Target, a nucleoid-associated protein from Planctomycetia (possibly one domain of it): MFGSLKNIGALTSLLGKREQIAKSVEKVLATLDQRRITVNAPDGSVTVVANGKSQVVSVSLAPAALAAAGSDEQARAALERTIAGAMAAAQVRAMEIARQEAQKEADALGVPELLSSIPGLIKK

Starting minibinder, 89 residues: SKEEKAELNAMIAEFAEDVKGLTIEQLEIVLEAVPLLRDIFLAFMGVSEEEYKKMAKEEGEENPIVLHVHYYDNLYAIALAELKKKLAQ

This is the structural model for those sequences.
Amino acid sequence: MFGSLKNIGALTSLLGKREQIAKSVEKVLATLDQRRITVNAPDGSVTVVANGKSQVVSVSLAPAALAAAGSDEQARAALERTIAGAMAAAQVRAMEIARQEAQKEADALGVPELLSSIPGLIKK
Amino acid sequence: SKEEKAELNAMIAEFAEDVKGLTIEQLEIVLEAVPLLRDIFLAFMGVSEEEYKKMAKEEGEENPIVLHVHYYDNLYAIALAELKKKLAQ
């Protein structure tokens, strides 16, 4: 099968599409760089924006949450936990979007098993 | 991780057995394809060859990128050794 290097036919197909694959990788990376994923904490205190490469682009704090954190150690700790949670959620969602975009391109190239042939490319 | 390394080592061992059954022509295809897969991996990670070499020197296999590039390098070496063996016959 393609995910195993035993499938010579699949490897031959892959080699025949070398230039198309290179262009598709560039396209996917450009798409992911421009993509924006917004995660809002349930209480409205934190908004995190990440791109499709799981890079955090911005963190925004509600003024009331910031004010409470400035006067109460418990509120500050809770806000810090909420920020970390929102950042993690944004990154997890970004990873899923990256998987979806890469798989869409692999399907369009006619090599749908490409991602499974490259261990470590998309973490699960 | 140790689990990741163990998985890759098992895949390498399986590959080492599988290449013994390949013809010279098939081995040549594999030797062309493995570097392409390595290049695709690094391109997707946004890592240039120069950046990779620095990672390998400074971090070794603690860096997952280095661990995975070593996987491709091992596959290549195994396929090349098998090709050389068959050509000597």

The site is largely hydrophobic, combining a helical surface that includes target I8, L11, L14 and L15 with a loop running through target I118, P119, G120 and L121. Binder helix 2 spans both regions, with further contacts from helices 1 and 4. All structures and outcomes here are computed predictions, and none has been measured. Residues belong to the binder unless marked as the target's, and each variant is built on and compared with the baseline, the best design up to that point.

Variant 1, with Q26Y and E32Q, scores far below the starting design. In the baseline, Q26 rests on target I8 and E32 on target L15, both from helix 2. The variant cannot be placed reliably on the target, so the effects of the added ring and the lost charge remain unresolved.

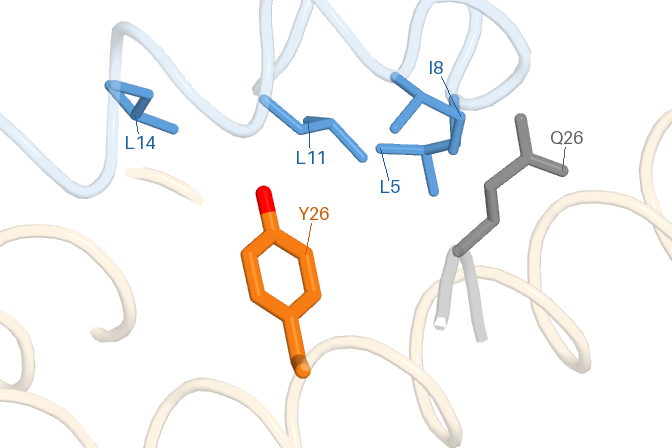
Q26Y overlaid on the baseline pose near target L5, I8, L11 and L14, with the old side chain gray, the new one orange and target residues blue. Throughout, dashed lines are the polar contacts of just the one model drawn; the text counts only contacts that most of the models share.

Variant 2 combines Q26E with A43S and is a better predicted binder, becoming the baseline. E26 keeps the contact with target I8, and S43, like the alanine, only grazes target V25 and L29. Elsewhere, L37 gains a contact with target S117, but these small differences do not clearly explain the improvement.

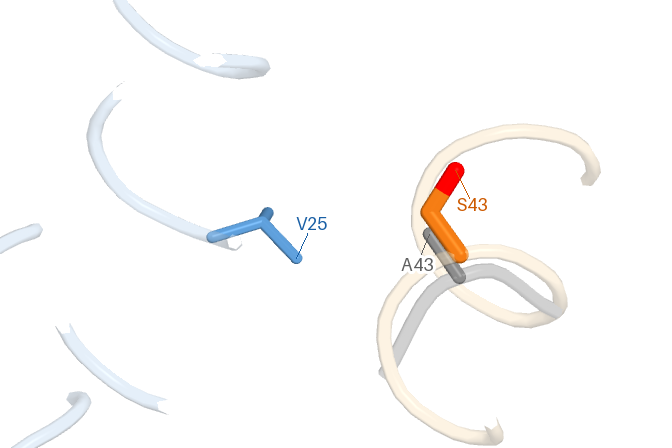
A43S beside target V25.

In variant 3, E26V, F44L, H68L and Y72W are predicted to impair binding severely. Baseline F44 lies against target V25, V28, L29 and L121, while H68 and Y72 on helix 4 meet the loop around target P119. No dependable pose emerges. Reshaping both patches, along with the contact from position 26 to target I8, may disturb too much of the fit.

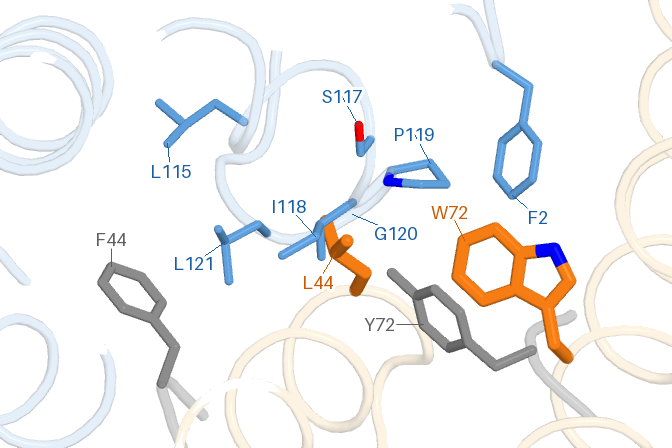
F44L and Y72W overlaid on the baseline pose, with target F2, I118, P119 and L121.

Variant 4, carrying D18E and H70R, scores about level with the baseline and is not kept. On helix 1, D18 forms a salt bridge with target K6, whereas the longer E18 touches target L5 and K6 without one. Position 70 makes no lasting contact in either form. The salt bridge therefore appears dispensable.

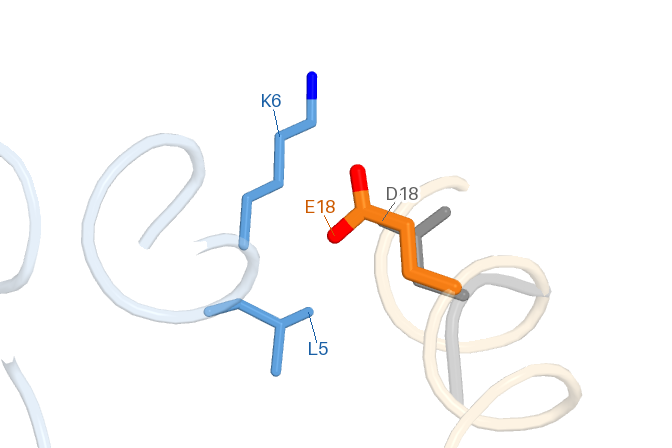
D18E next to target L5 and K6.

E7Y, L37D and F44L, in variant 5, are expected to reduce affinity sharply. Y7 loses the salt bridge that E7 makes with target K124. D37 hydrogen-bonds to target S117 and touches target F2, but gives up the leucine's packing against target L14 and I118. L44 retains only target V25 from the phenylalanine's broad patch. Lost nonpolar packing is a likely cause, though no single substitution can be blamed.

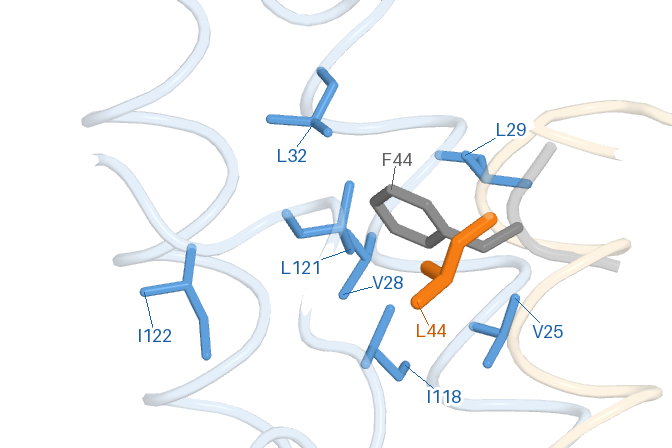
F44L among target V25, V28, L29 and L121.

Variant 6 introduces E7Q, V30A, E32D and Y72P and is a much poorer predicted binder. In the baseline, E7 and E32 pair with target K124 and R18, respectively, V30 lies at the fringe of the interface, and Y72 covers target I118 and P119. The new pose is uncertain. Proline lacks a backbone amide hydrogen and may disrupt helix 4.

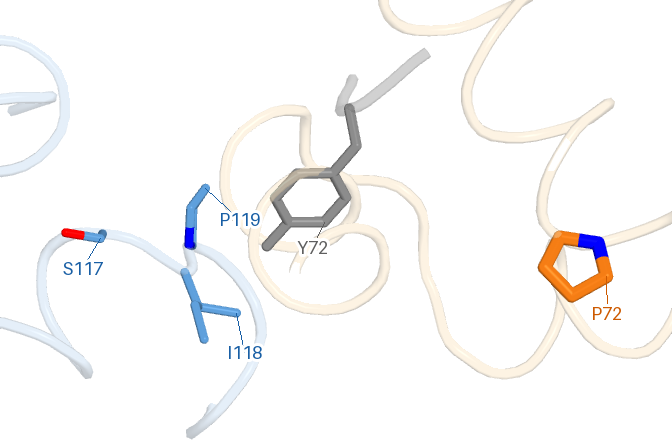
Y72P overlaid on the baseline pose beside target S117, I118 and P119.

With M11L, D18S, E26R and E32Q, variant 7 scores far below the baseline. L11 only brushes target P119, where methionine packs against target M1 and P119. The salt bridges from D18 to target K6 and from E32 to target R18 disappear, although R26 still reaches target I8. The binder shifts and F15 leaves target L5, suggesting that helix 1 has loosened its hold.

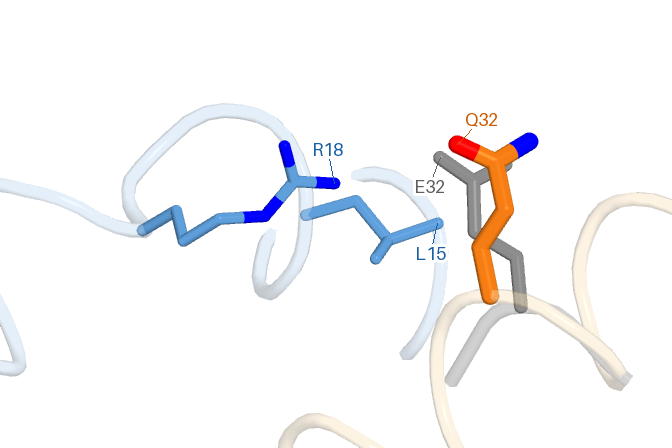
E32Q with target L15 and R18.

Variant 8 brings together M11N, E32I and L37Y, which are predicted to impair binding greatly. It puts a polar group at the contact with target P119, removes the charge paired with target R18, and sets a large ring where leucine fits among target L14, S117 and I118. Crowding is plausible, but the modelled complex is too uncertain to show it.

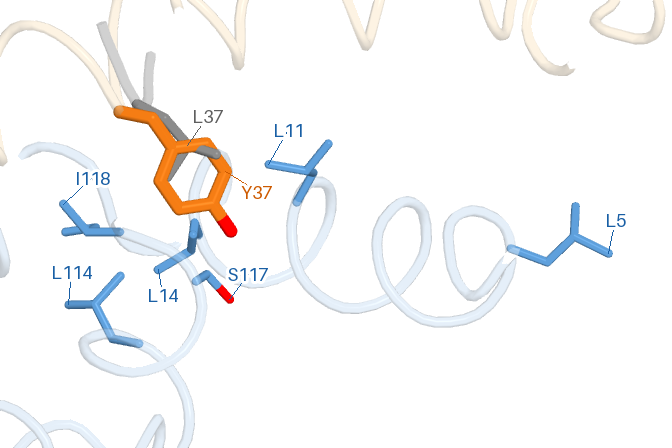
L37Y amid target L11, L14, S117 and I118.

In variant 9, E32S, I40V and M45R are expected to enhance affinity, and all three are carried forward. S32 stays on target L15 without the salt bridge to target R18, and V40 keeps target I118 but no longer reaches target I21. Where M45 rests on target L121, R45 hydrogen-bonds to the backbone of target G120 and lies along target K123. Arginine suits a loop with exposed carbonyls and may account for the gain, although it is not tested alone.

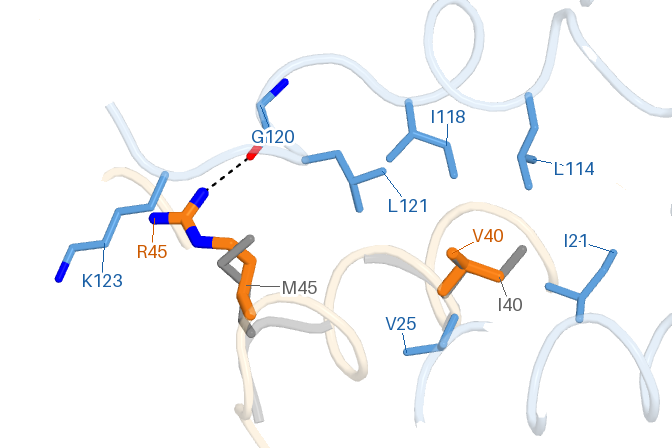
I40V and M45R with target I21, I118, G120, L121 and K123.

F15V, I29F and Y71I make variant 10 a far poorer predicted binder. The baseline has F15 on target L5, I29 on target I8 and L11, and Y71 on target F2 and P119. The replacements are all hydrophobic, yet no reliable binding mode is found, which suggests that shape matters at one or more of these positions.

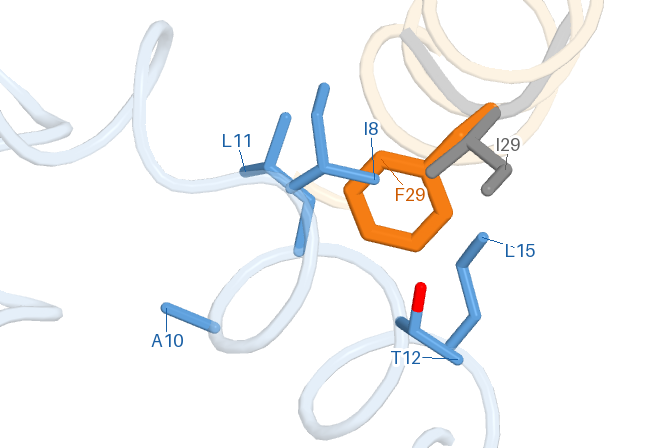
I29F overlaid on the baseline pose near target I8, L11, T12 and L15.

Variant 11 contains I29Y, V30F, A33E and V40T and scores far below the baseline. The original side chains face nonpolar residues, with I29 against target I8 and L11, A33 against target L11 and L15, and V40 against target I118. Added bulk and polarity probably suit this face of helix 2 badly, though the variant's own contacts cannot be assigned.

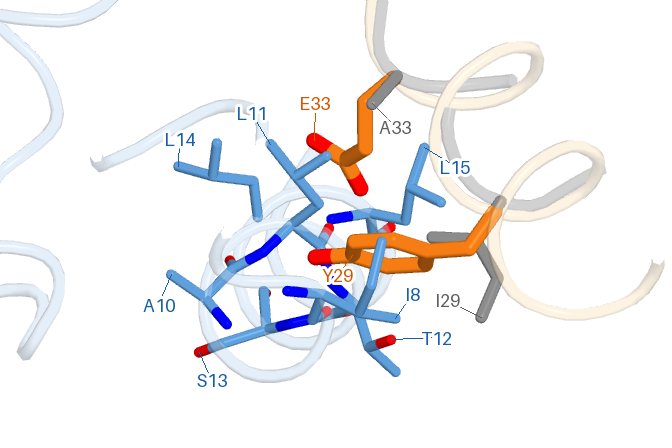
I29Y and A33E overlaid on the baseline pose, with target I8, L11, L14 and L15.

A16K and V69T, in variant 12, leave predicted binding essentially unchanged and are not retained. Neither position, on helix 1 and helix 4 respectively, engages the target consistently before or after substitution, which fits the neutral result.

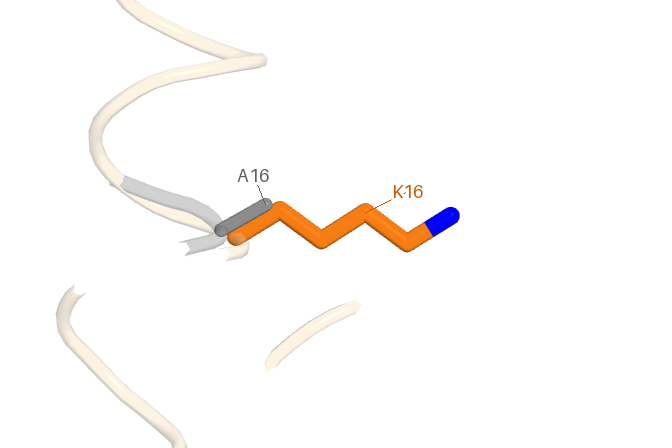
A16K, with no target residue near enough to draw.

Variant 13, with A33T, P35Q, Y72H and I78V, scores above the baseline and replaces it. Position 33 exchanges target L11 and L15 for target F2, which V34 now also touches, and D18 gains target L5. H72 only skims target I118, giving up the tyrosine's packing on the loop. Positions 35 and 78 make no regular contact in either design. Packing around target F2 may help, as may removing a proline from helix 2, but these contributions are not separated.

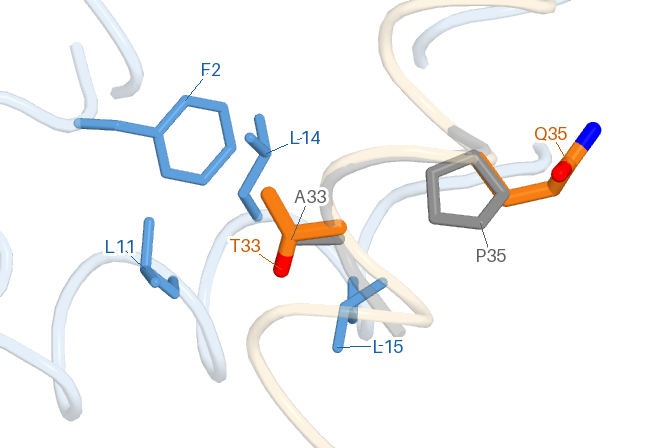
A33T and P35Q near target F2, L11, L14 and L15.

In variant 14, M11Y, F41S and Y71M are expected to reduce affinity substantially. F41 spans target I118, G120 and L121, whereas serine scarcely reaches that loop. Y11 loses the methionine's contact with target P119, M71 preserves its own, and R45 moves off target K123. Removing the ring at position 41 plausibly leaves a gap in the hydrophobic center of the interface.

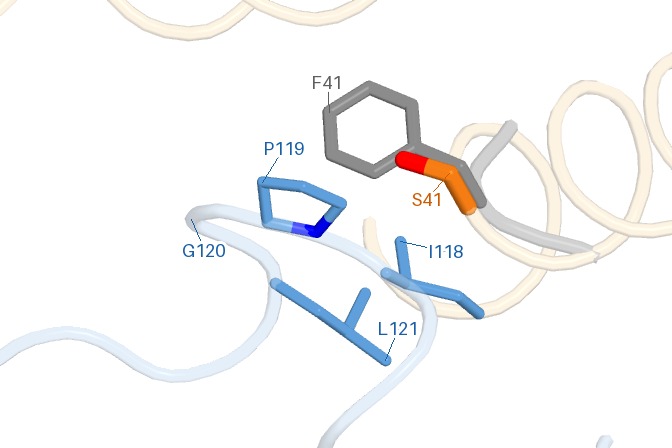
F41S facing target I118, P119, G120 and L121.

Variant 15 pairs F41Y with the reversions T33A, V40I and S43A and is a poorer predicted binder. Y41 keeps target I118 and L121 but loses target G120, and A33 trades target F2 for target L11. I40 adds packing on target I21 and L114, while position 43 remains marginal. The extra hydroxyl at 41 or the lost threonine contact may outweigh that added packing.

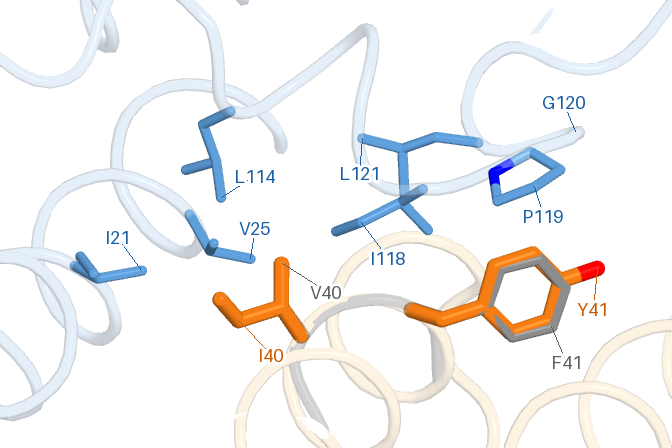
F41Y and V40I with target I21, L114, I118, G120 and L121.

Variant 16 makes the reversions S32E, V40I and S43A and scores about the same as the baseline, which stands. E32 restores the salt bridge to target R18 and I40 again reaches target I21 and L114, without net benefit. Because V40I and S43A also occur in variant 15, the decline there more likely reflects T33A or F41Y, unless S32E masks a cost here.

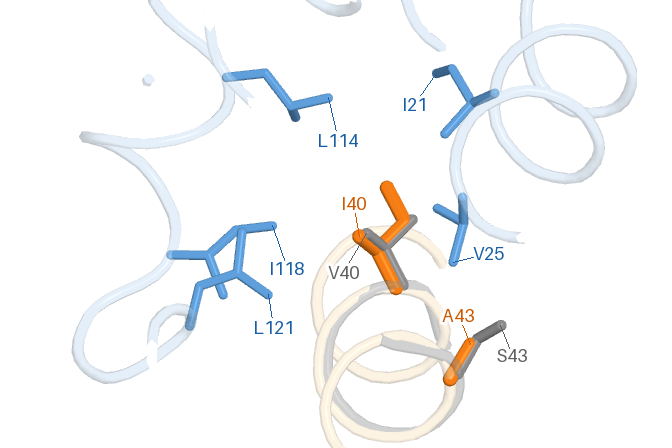
V40I and S43A near target I21, V25, L114 and I118.

M11F, D39N and V40S, in variant 17, are predicted to impair binding heavily. Baseline M11 and V40 meet target P119 and I118, respectively, while D39 has no stable partner on the target. The variant lacks a well-defined pose. Serine may be too small and polar for target I118, and a rigid ring may fit less easily than flexible methionine.

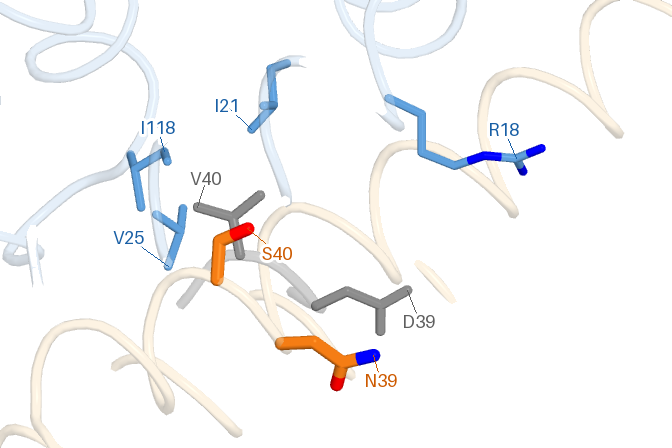
V40S and D39N with target R18, I21, V25 and I118.

Variant 18 carries F15Y, E26R and L36Q and is a much poorer predicted binder. In the baseline, F15 contacts target F2 and L5, E26 contacts target I8, and L36 nestles among target L14, L15 and R18. Polar groups at two hydrophobic contacts could explain the loss, as could the charge reversal, and no trustworthy pose is available to distinguish them.

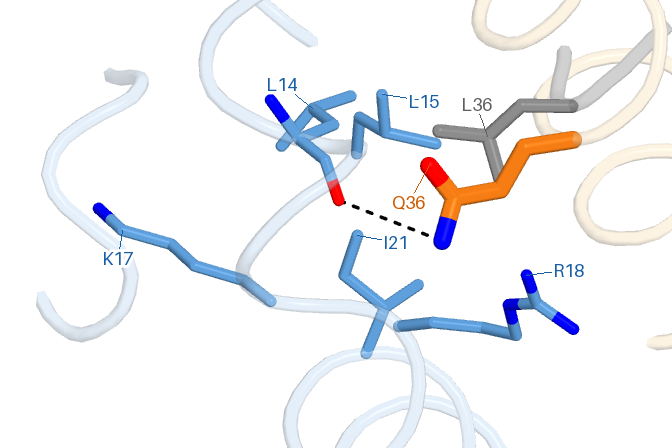
L36Q among target L14, L15, R18 and I21.

The best design overall is variant 13: SKEEKAELNAMIAEFAEDVKGLTIEELEIVLSTVQLLRDVFLSFRGVSEEEYKKMAKEEGEENPIVLHVHYHDNLYAVALAELKKKLAQ

It carries Q26E, E32S, A33T, P35Q, I40V, A43S, M45R, Y72H and I78V, scores far above the starting design, and has a confidently predicted interface.

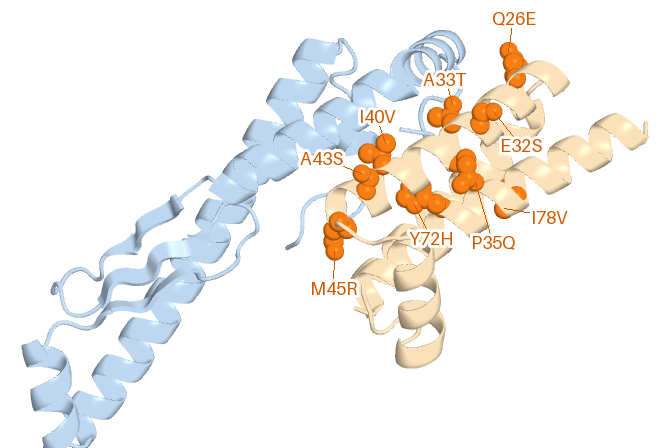
The final complex, with the target pale blue, the binder pale orange and side chains that differ from the start as orange spheres.

For this target, the predictions favor a largely hydrophobic face on helix 2. Aliphatic I29 and L36 cover target I8, L11, L14 and L15, while L37 and a valine or isoleucine at 40 meet target I118. Phenylalanine is favored at 41, against the target loop, and at 44, between that loop and target V25, V28 and L29. Around this core, the preferred design has threonine at 33 beside target F2, arginine at 45 bonding to the backbone of target G120 and L121, and no proline at 35. M11, H68 and Y71 add support at target P119, as does F15 at target F2 and L5. Salt bridges from positions 18 and 32 appear optional.

Because every variant combines substitutions, these preferences are inferences. Within that limit, the predictions argue against smaller side chains at 41 and 44, polar or charged ones at 36, 37 and 40, aromatic rings at 29, replacement of M11, and proline within helix 4.